User: The target is Tlp, a small, acid-soluble spore protein from Geobacillus: MAHHRPKPDDRSDNVEKLQDMVQNTIENIEKAEETMQFASPEEREKIAEKNKRREEAIAAMRAEIKDEAAARENGYR
The starting nanobody is: EVQLVESGGGLVQPGGSLRLSCAASGFTFSFAYMSWVRQAPGKGLEWVSYINAITDTTNYADSVKGRFTISRDNSKNTLYLQMNSLRAEDTASYYCARQRVRRPGYAVWGQGTLVTVSS

In silico complex, binder last:
């Protein structure tokens, strides 16, 4: 009788997947920031606009992670 | 443009407490992984603590566990280090740093704030 894995429910996988997506998006922001200092003013504006959209996505994903974590605490020990 | 500015260092007696602050600007603080790193006089850099940007989970060096607490206030773009039960060996310059995600090293360093623990 091996308890080899918890039920493969998407709840815990969803949080890990969202965390990975946030980390990837943050890494992309970091790389874009590194290139901005060598960019033309027009290119800097485009990079900043893209990073703003990335930040909006991060905020949404982070809010979802917190909601999923709160649901776990209320439903799990 | 991008800056980290530490404050709150000073002279304190052993057993005392001190709260360090690190004001951040020029980047979105709430998505940054932040660390405290210290350097004792004549010694190398020693990692002290970090806080995960996504989950707010914290981690500490063994030498400070139970005595130091890292925290942050995203509305003020400020990282904190509460230091309790201070010891002479805690004497160091304390730096806040923005930790790179999934790559080695730190993207941004502060100037440091000196903490001296002495009778």
């Amino acid at each position: 009788m091996a308890h080899h894995r918890p039920k493969p429910d998407d709840r815990s996988d969803n949080v890990e997947k969202l965390q990975d997506m946030v980390q990837n998006t943050i890494e992309n922001i970091e790389k874009a920031e590194e290139t901005m200092q060598f960019a033309s003013p027009e290119e800097r504006e485009k990079i900043a606009e893209k990073n703003k959209r990335r930040e909006e996505a991060i905020a949404a994903m982070r809010a979802e992670i917190k909601d999923e974590a709160a649901a776990r605490e209320n439903g799990y020990r | 443009e991008v800056q980290l500015v530490e404050s709150g260092g000073g002279l304190v007696q052993p057993g005392g407490s001190l709260r360090l602050s690190c004001a951040a600007s020029g980047f979105t603080f709430s998505f940054a992984y932040m660390s405290w790193v210290r350097q004792a006089p004549g010694k190398g850099l020693e990692w002290v603590s970090y806080i995960n940007a996504i989950t707010d989970t914290t981690n500490y060096a063994d030498s400070v566990k139970g005595r130091f607490t890292i925290s942050r206030d995203n509305s003020k773009n400020t990282l904190y280090l509460q230091m309790n039960s201070l010891r002479a060996e805690d004497t160091a310059s304390y730096y806040c740093a923005r930790q790179r995600v999934r790559r080695p090293g730190y993207a941004v360093w502060g100037q440091g704030t000196l903490v001296t623990v002495s009778s």
Where do they meet?

Reply: On a helical, largely acidic surface of Tlp. All structures and binding outcomes here are computed predictions, not measurements. Numbering runs sequentially along each chain.

In the binder's CDR3 loop, R98, R100, R102 and R103 form salt bridges among target D20, E30, E33 and E34. CDR1 reaches target E55 and R62, and CDR2 lies against target Q19 and V22.

User: Binder F27 grazes target E33, F31 rests on E55, I58 and A59, and V101 contacts Q23, I26 and E30. Is F27->H + F31->R + V101->L predicted to bind tighter or looser than the start?

Reply: Looser, with no reliable pose, and no single mutation can be blamed. The start remains the incumbent, the best design so far.

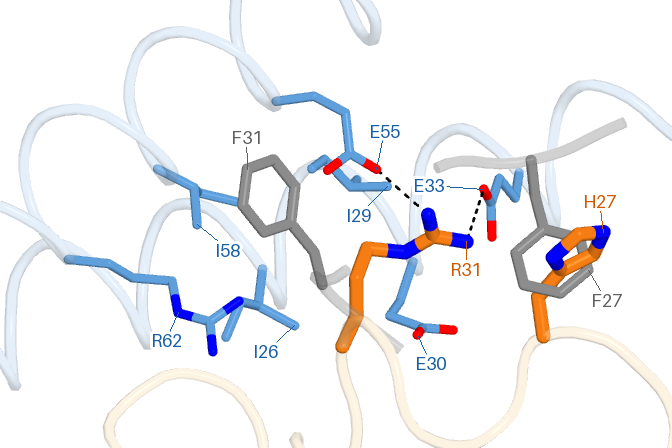
F31->R and F27->H near target E33, E55 and I58, with old side chains gray, new ones orange and target residues blue. Here and below, any dashes link polar atoms that lie close in one sampled model; the text counts only contacts that most of the models share.

User: Binder V101 touches target Q23 and I26, and its backbone hydrogen-bonds to E30. Is the predicted effect of V101->M on affinity positive, negative or null?

Reply: About null, so it is not kept. Methionine retains those contacts and reaches target E27, while binder Y33 loses its hydrogen bond to target Q23. The changes may cancel.

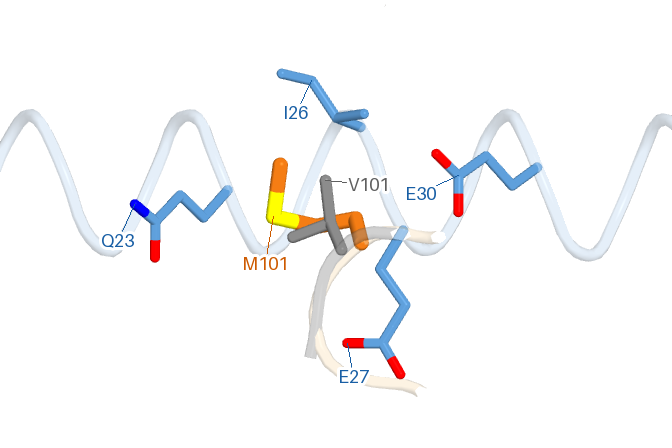
V101->M beside target Q23, I26, E27 and E30.

User: The backbone of binder S30 hydrogen-bonds to target R62. Is S30->L predicted to bind more tightly than the incumbent?

Reply: Yes, and it is kept. Leucine only brushes R62, but binder V101 and R102 now lie against target E27, so the benefit may be indirect.

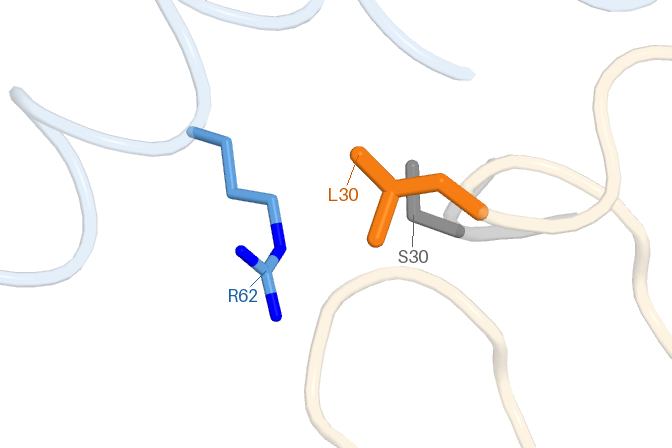
S30->L beside target R62.

User: Binder F27 and P104 have no lasting target contact, and L30 brushes R62. Is F27->Y + L30->V + P104->Y modelled as tighter or looser?

Reply: Looser. The variant has no dependable pose, so contacts cannot explain the loss.

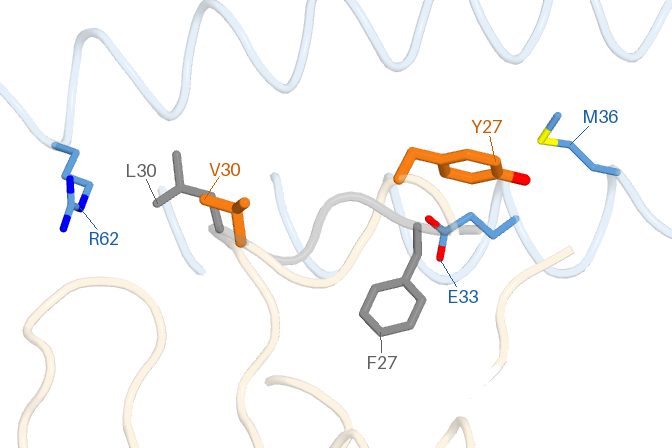
F27->Y and L30->V, overlaid on the earlier pose, near target E33, M36 and R62.

User: What about F27->L alone, at that noncontacting CDR1 position? Is its computed effect positive, negative or null?

Reply: Negative, and the placement becomes uncertain. The phenylalanine ring may support the shape of CDR1 from within.

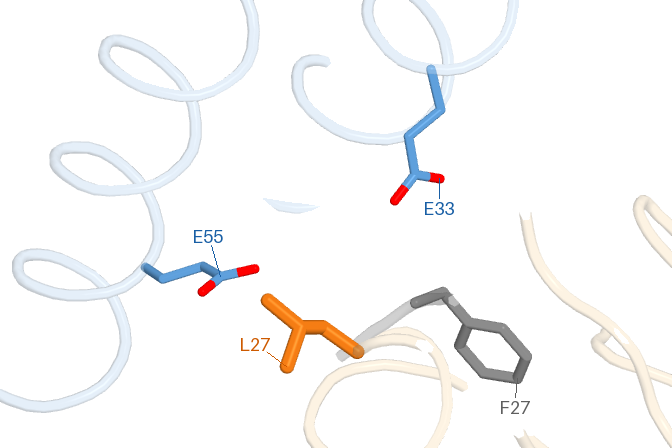
F27->L, overlaid on the earlier pose, near target E33 and E55.

User: Binder I54 in CDR2 sits against target V22 and R62. Is I54->L expected to bind more tightly?

Reply: No, less tightly, with no clear docking. Both residues are hydrophobic and equal in size, so isoleucine's branch near the backbone may matter.

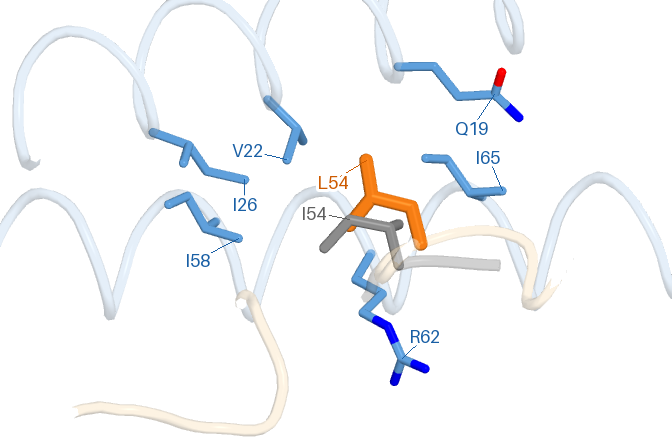
I54->L near target Q19, V22, I26 and R62.

User: Binder F31 covers target E55, I58 and A59. Is F31->N predicted to be tighter or looser?

Reply: Tighter, making it the incumbent. The pose shifts, and asparagine touches target I26 and I58 and hydrogen-bonds to R62. Binder L30 gains a backbone bond to R62, I54 moves onto target Q19 and Q23, and binder R72 no longer sits near R62. Added hydrogen bonds and less repulsion between arginines plausibly help.

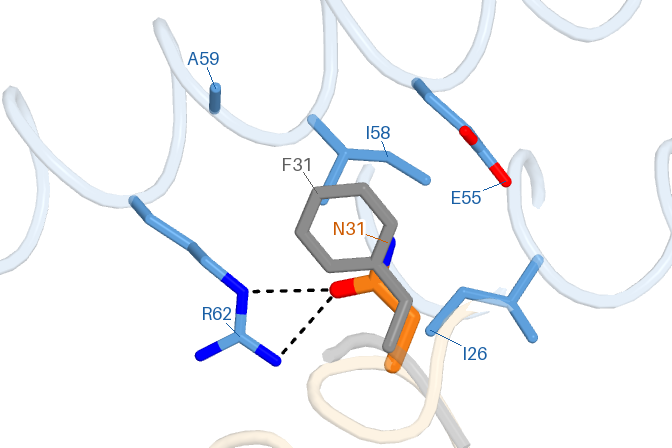
F31->N among target I26, E55, I58 and R62.

User: Binder R100 pairs with target E34, R103 pairs with E30 and E34, and V101 lies across Q23, I26, E27 and E30. Is the predicted effect of R100->K + V101->T + R103->K positive, negative or null?

Reply: Strongly negative, with no reliable pose. Lysine preserves the charges, so arginine's broad hydrogen-bonding head or valine's nonpolar surface may be what is missing.

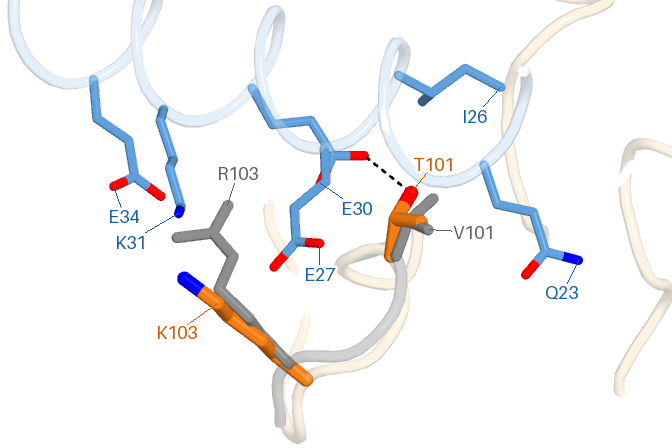
V101->T and R103->K near target I26, E30 and E34.

User: Besides its salt bridges, binder R103 leans on target K31. Is R103->E modelled to bind more tightly?

Reply: No, far less tightly, and no convincing complex emerges. Glutamate probably meets repulsion from target E30 and E34.

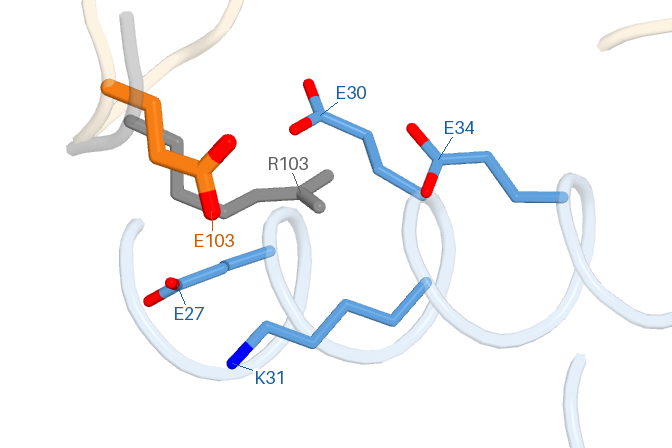
R103->E near target E30, K31 and E34.

User: Binder Q99 in CDR3 only skims target E30. Is Q99->Y predicted to be tighter or looser?

Reply: Much looser. Tyrosine skims E30 too, so the contacts leave this unexplained.

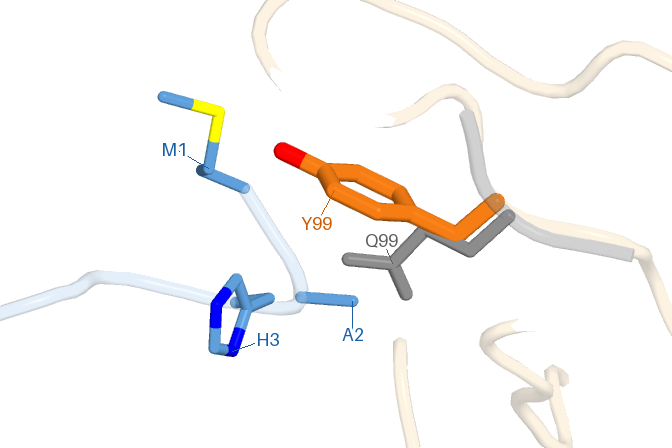
Q99->Y with target M1, A2 and H3.

User: Binder L30 contacts target R62, R102 engages D20, Q23 and N24, and R103 bridges E30 and E34. Is the computed effect of L30->F + R102->Y + R103->H positive, negative or null?

Reply: Strongly negative, without a trustworthy pose. Losing the arginine salt bridges is a likely cause, though the mutations are not separated.

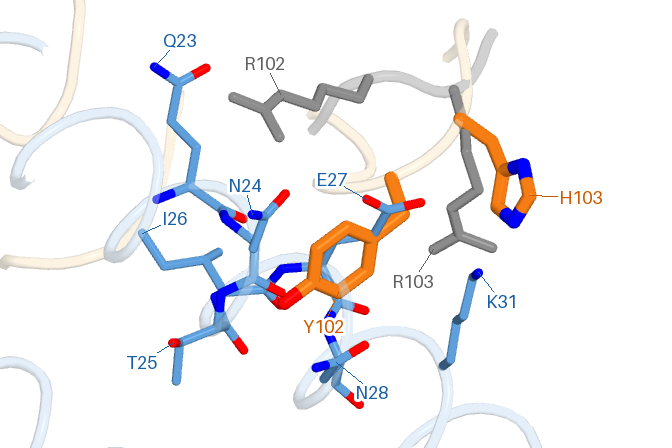
R102->Y and R103->H, overlaid on the earlier pose, near target Q23, N24, E27 and K31.

User: Binder L30 meets target R62, Y33 meets Q23, and I54 covers Q19, V22, Q23 and I26. Is L30->R + Y33->F + I54->T expected to bind more tightly?

Reply: No, less tightly. F33 keeps its contact, but R30 puts a positive charge beside target R62, and the smaller, polar T54 loses target I26. Either could contribute.

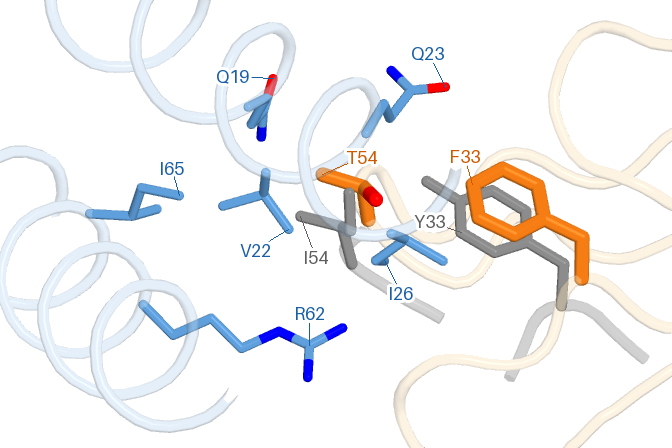
I54->T and Y33->F near target Q19, V22, Q23 and I26.

User: Binder Y33 rests on target Q23, T55 hardly reaches Q19, and V101 touches Q23, I26, E27 and E30. Is Y33->N + T55->I + V101->M predicted to be tighter or looser?

Reply: Tighter, and all three carry forward. I55 settles against target Q19, N33 has no lasting contact, and M101 keeps valine's contacts except the packing against E30. Binder N31 trades target I58 for a hydrogen bond to E55. Isoleucine's larger nonpolar surface may help, and methionine alone made little difference earlier, but credit cannot be assigned.

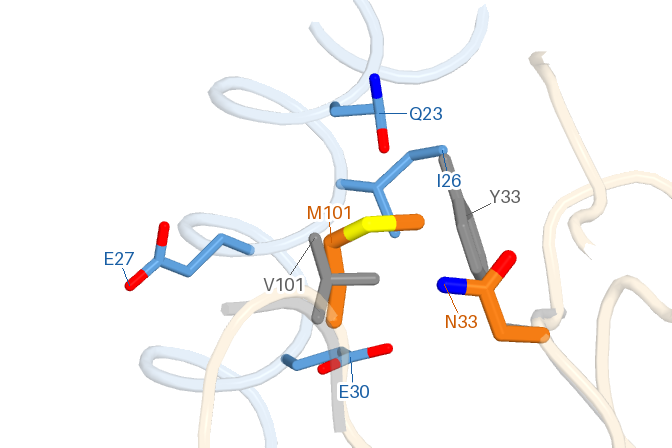
V101->M and Y33->N near target Q23, I26, E27 and E30.

User: Binder I54 covers target Q19, V22, Q23 and I26, I55 touches Q19, and R102 pairs with D20. Is the modelled effect of I54->V + I55->R + R102->K positive, negative or null?

Reply: Roughly null, so the incumbent stays. V54 loses target I26, and K102 gives up D20 while touching E27. R55 now pairs with D20 and hydrogen-bonds to Q19, which may compensate.

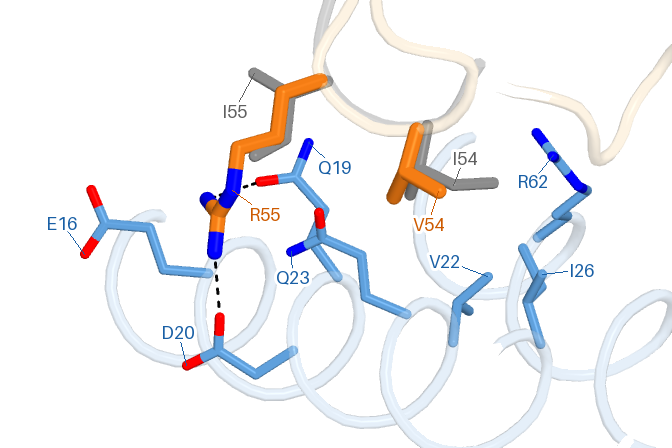
I54->V and I55->R near target Q19, D20, V22 and I26.

User: Binder L30 lies against target R62 and bonds to it through the backbone. Is L30->Q predicted to bind more tightly?

Reply: No, far less tightly, with no settled pose. Glutamine could offer the same backbone bond, which suggests that leucine's side chain matters for packing or loop shape.

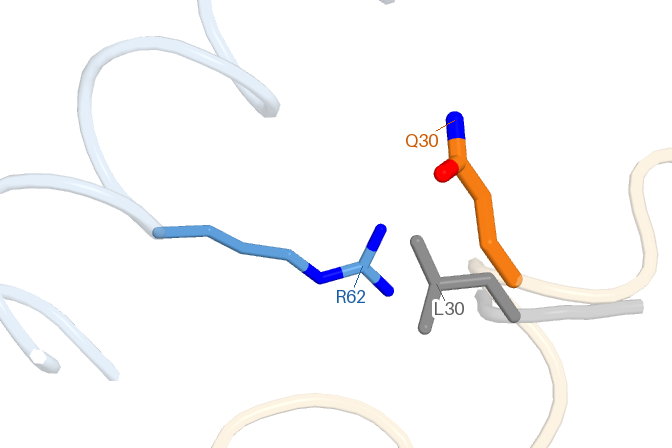
L30->Q beside target R62.

User: Binder A32 in CDR1 makes no consistent target contact. Is A32->S computed to be tighter or looser?

Reply: Much looser, with uncertain placement. Contacts do not explain it, though a hydroxyl might disturb the loop's own packing.

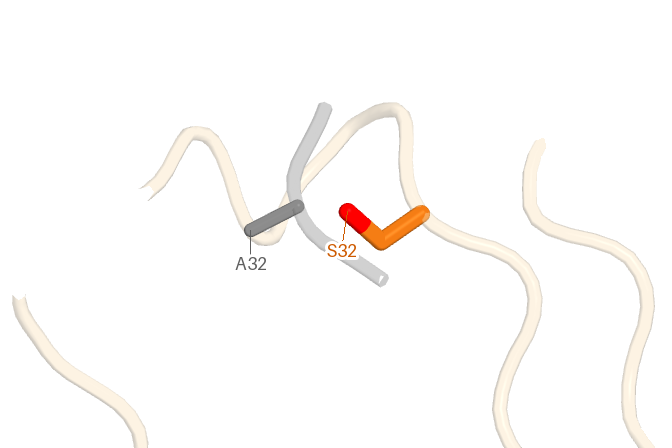
A32->S, with no target residue close enough to draw.

User: Which design comes out best, and what does this target want?

Reply: The best carries S30->L + F31->N + Y33->N + T55->I + V101->M: EVQLVESGGGLVQPGGSLRLSCAASGFTFLNANMSWVRQAPGKGLEWVSYINAIIDTTNYADSVKGRFTISRDNSKNTLYLQMNSLRAEDTASYYCARQRMRRPGYAVWGQGTLVTVSS
It is predicted to bind far better than the start, with moderate confidence in its interface.

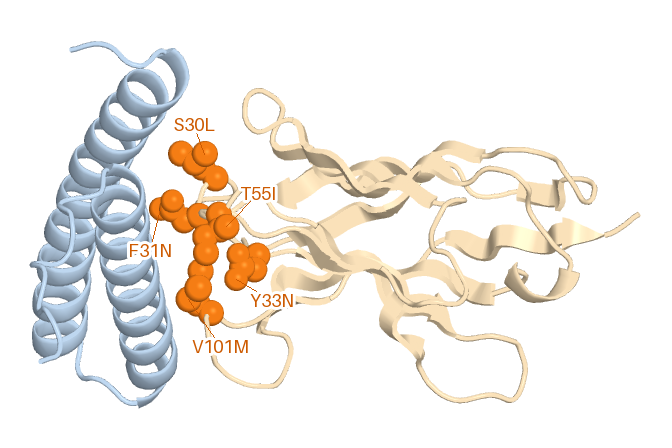
The final complex, with the target pale blue, the binder pale orange and side chains that differ from the start as orange spheres.

The predictions favor an arginine-rich CDR3 facing the acidic helix. Binder R98, R100 and R103 pair with the E30 and E34 patch of the target, and R102 pairs with D20, a role that arginine at binder position 55 may be able to take over. At binder 101, methionine or valine suits target Q23, I26 and E27.

In CDR2, they favor isoleucine at 54 over target V22 and I26, with another at 55 against Q19. In CDR1, they favor leucine at 30 against target R62 and a small, polar asparagine at 31, hydrogen-bonded to E55 and R62.

They disfavor an acid at binder 103, glutamine at 30, leucine at 54, and the combined replacements of CDR3 arginines. They also favor leaving binder F27, A32 and Q99 alone, even though these make little or no contact with the target.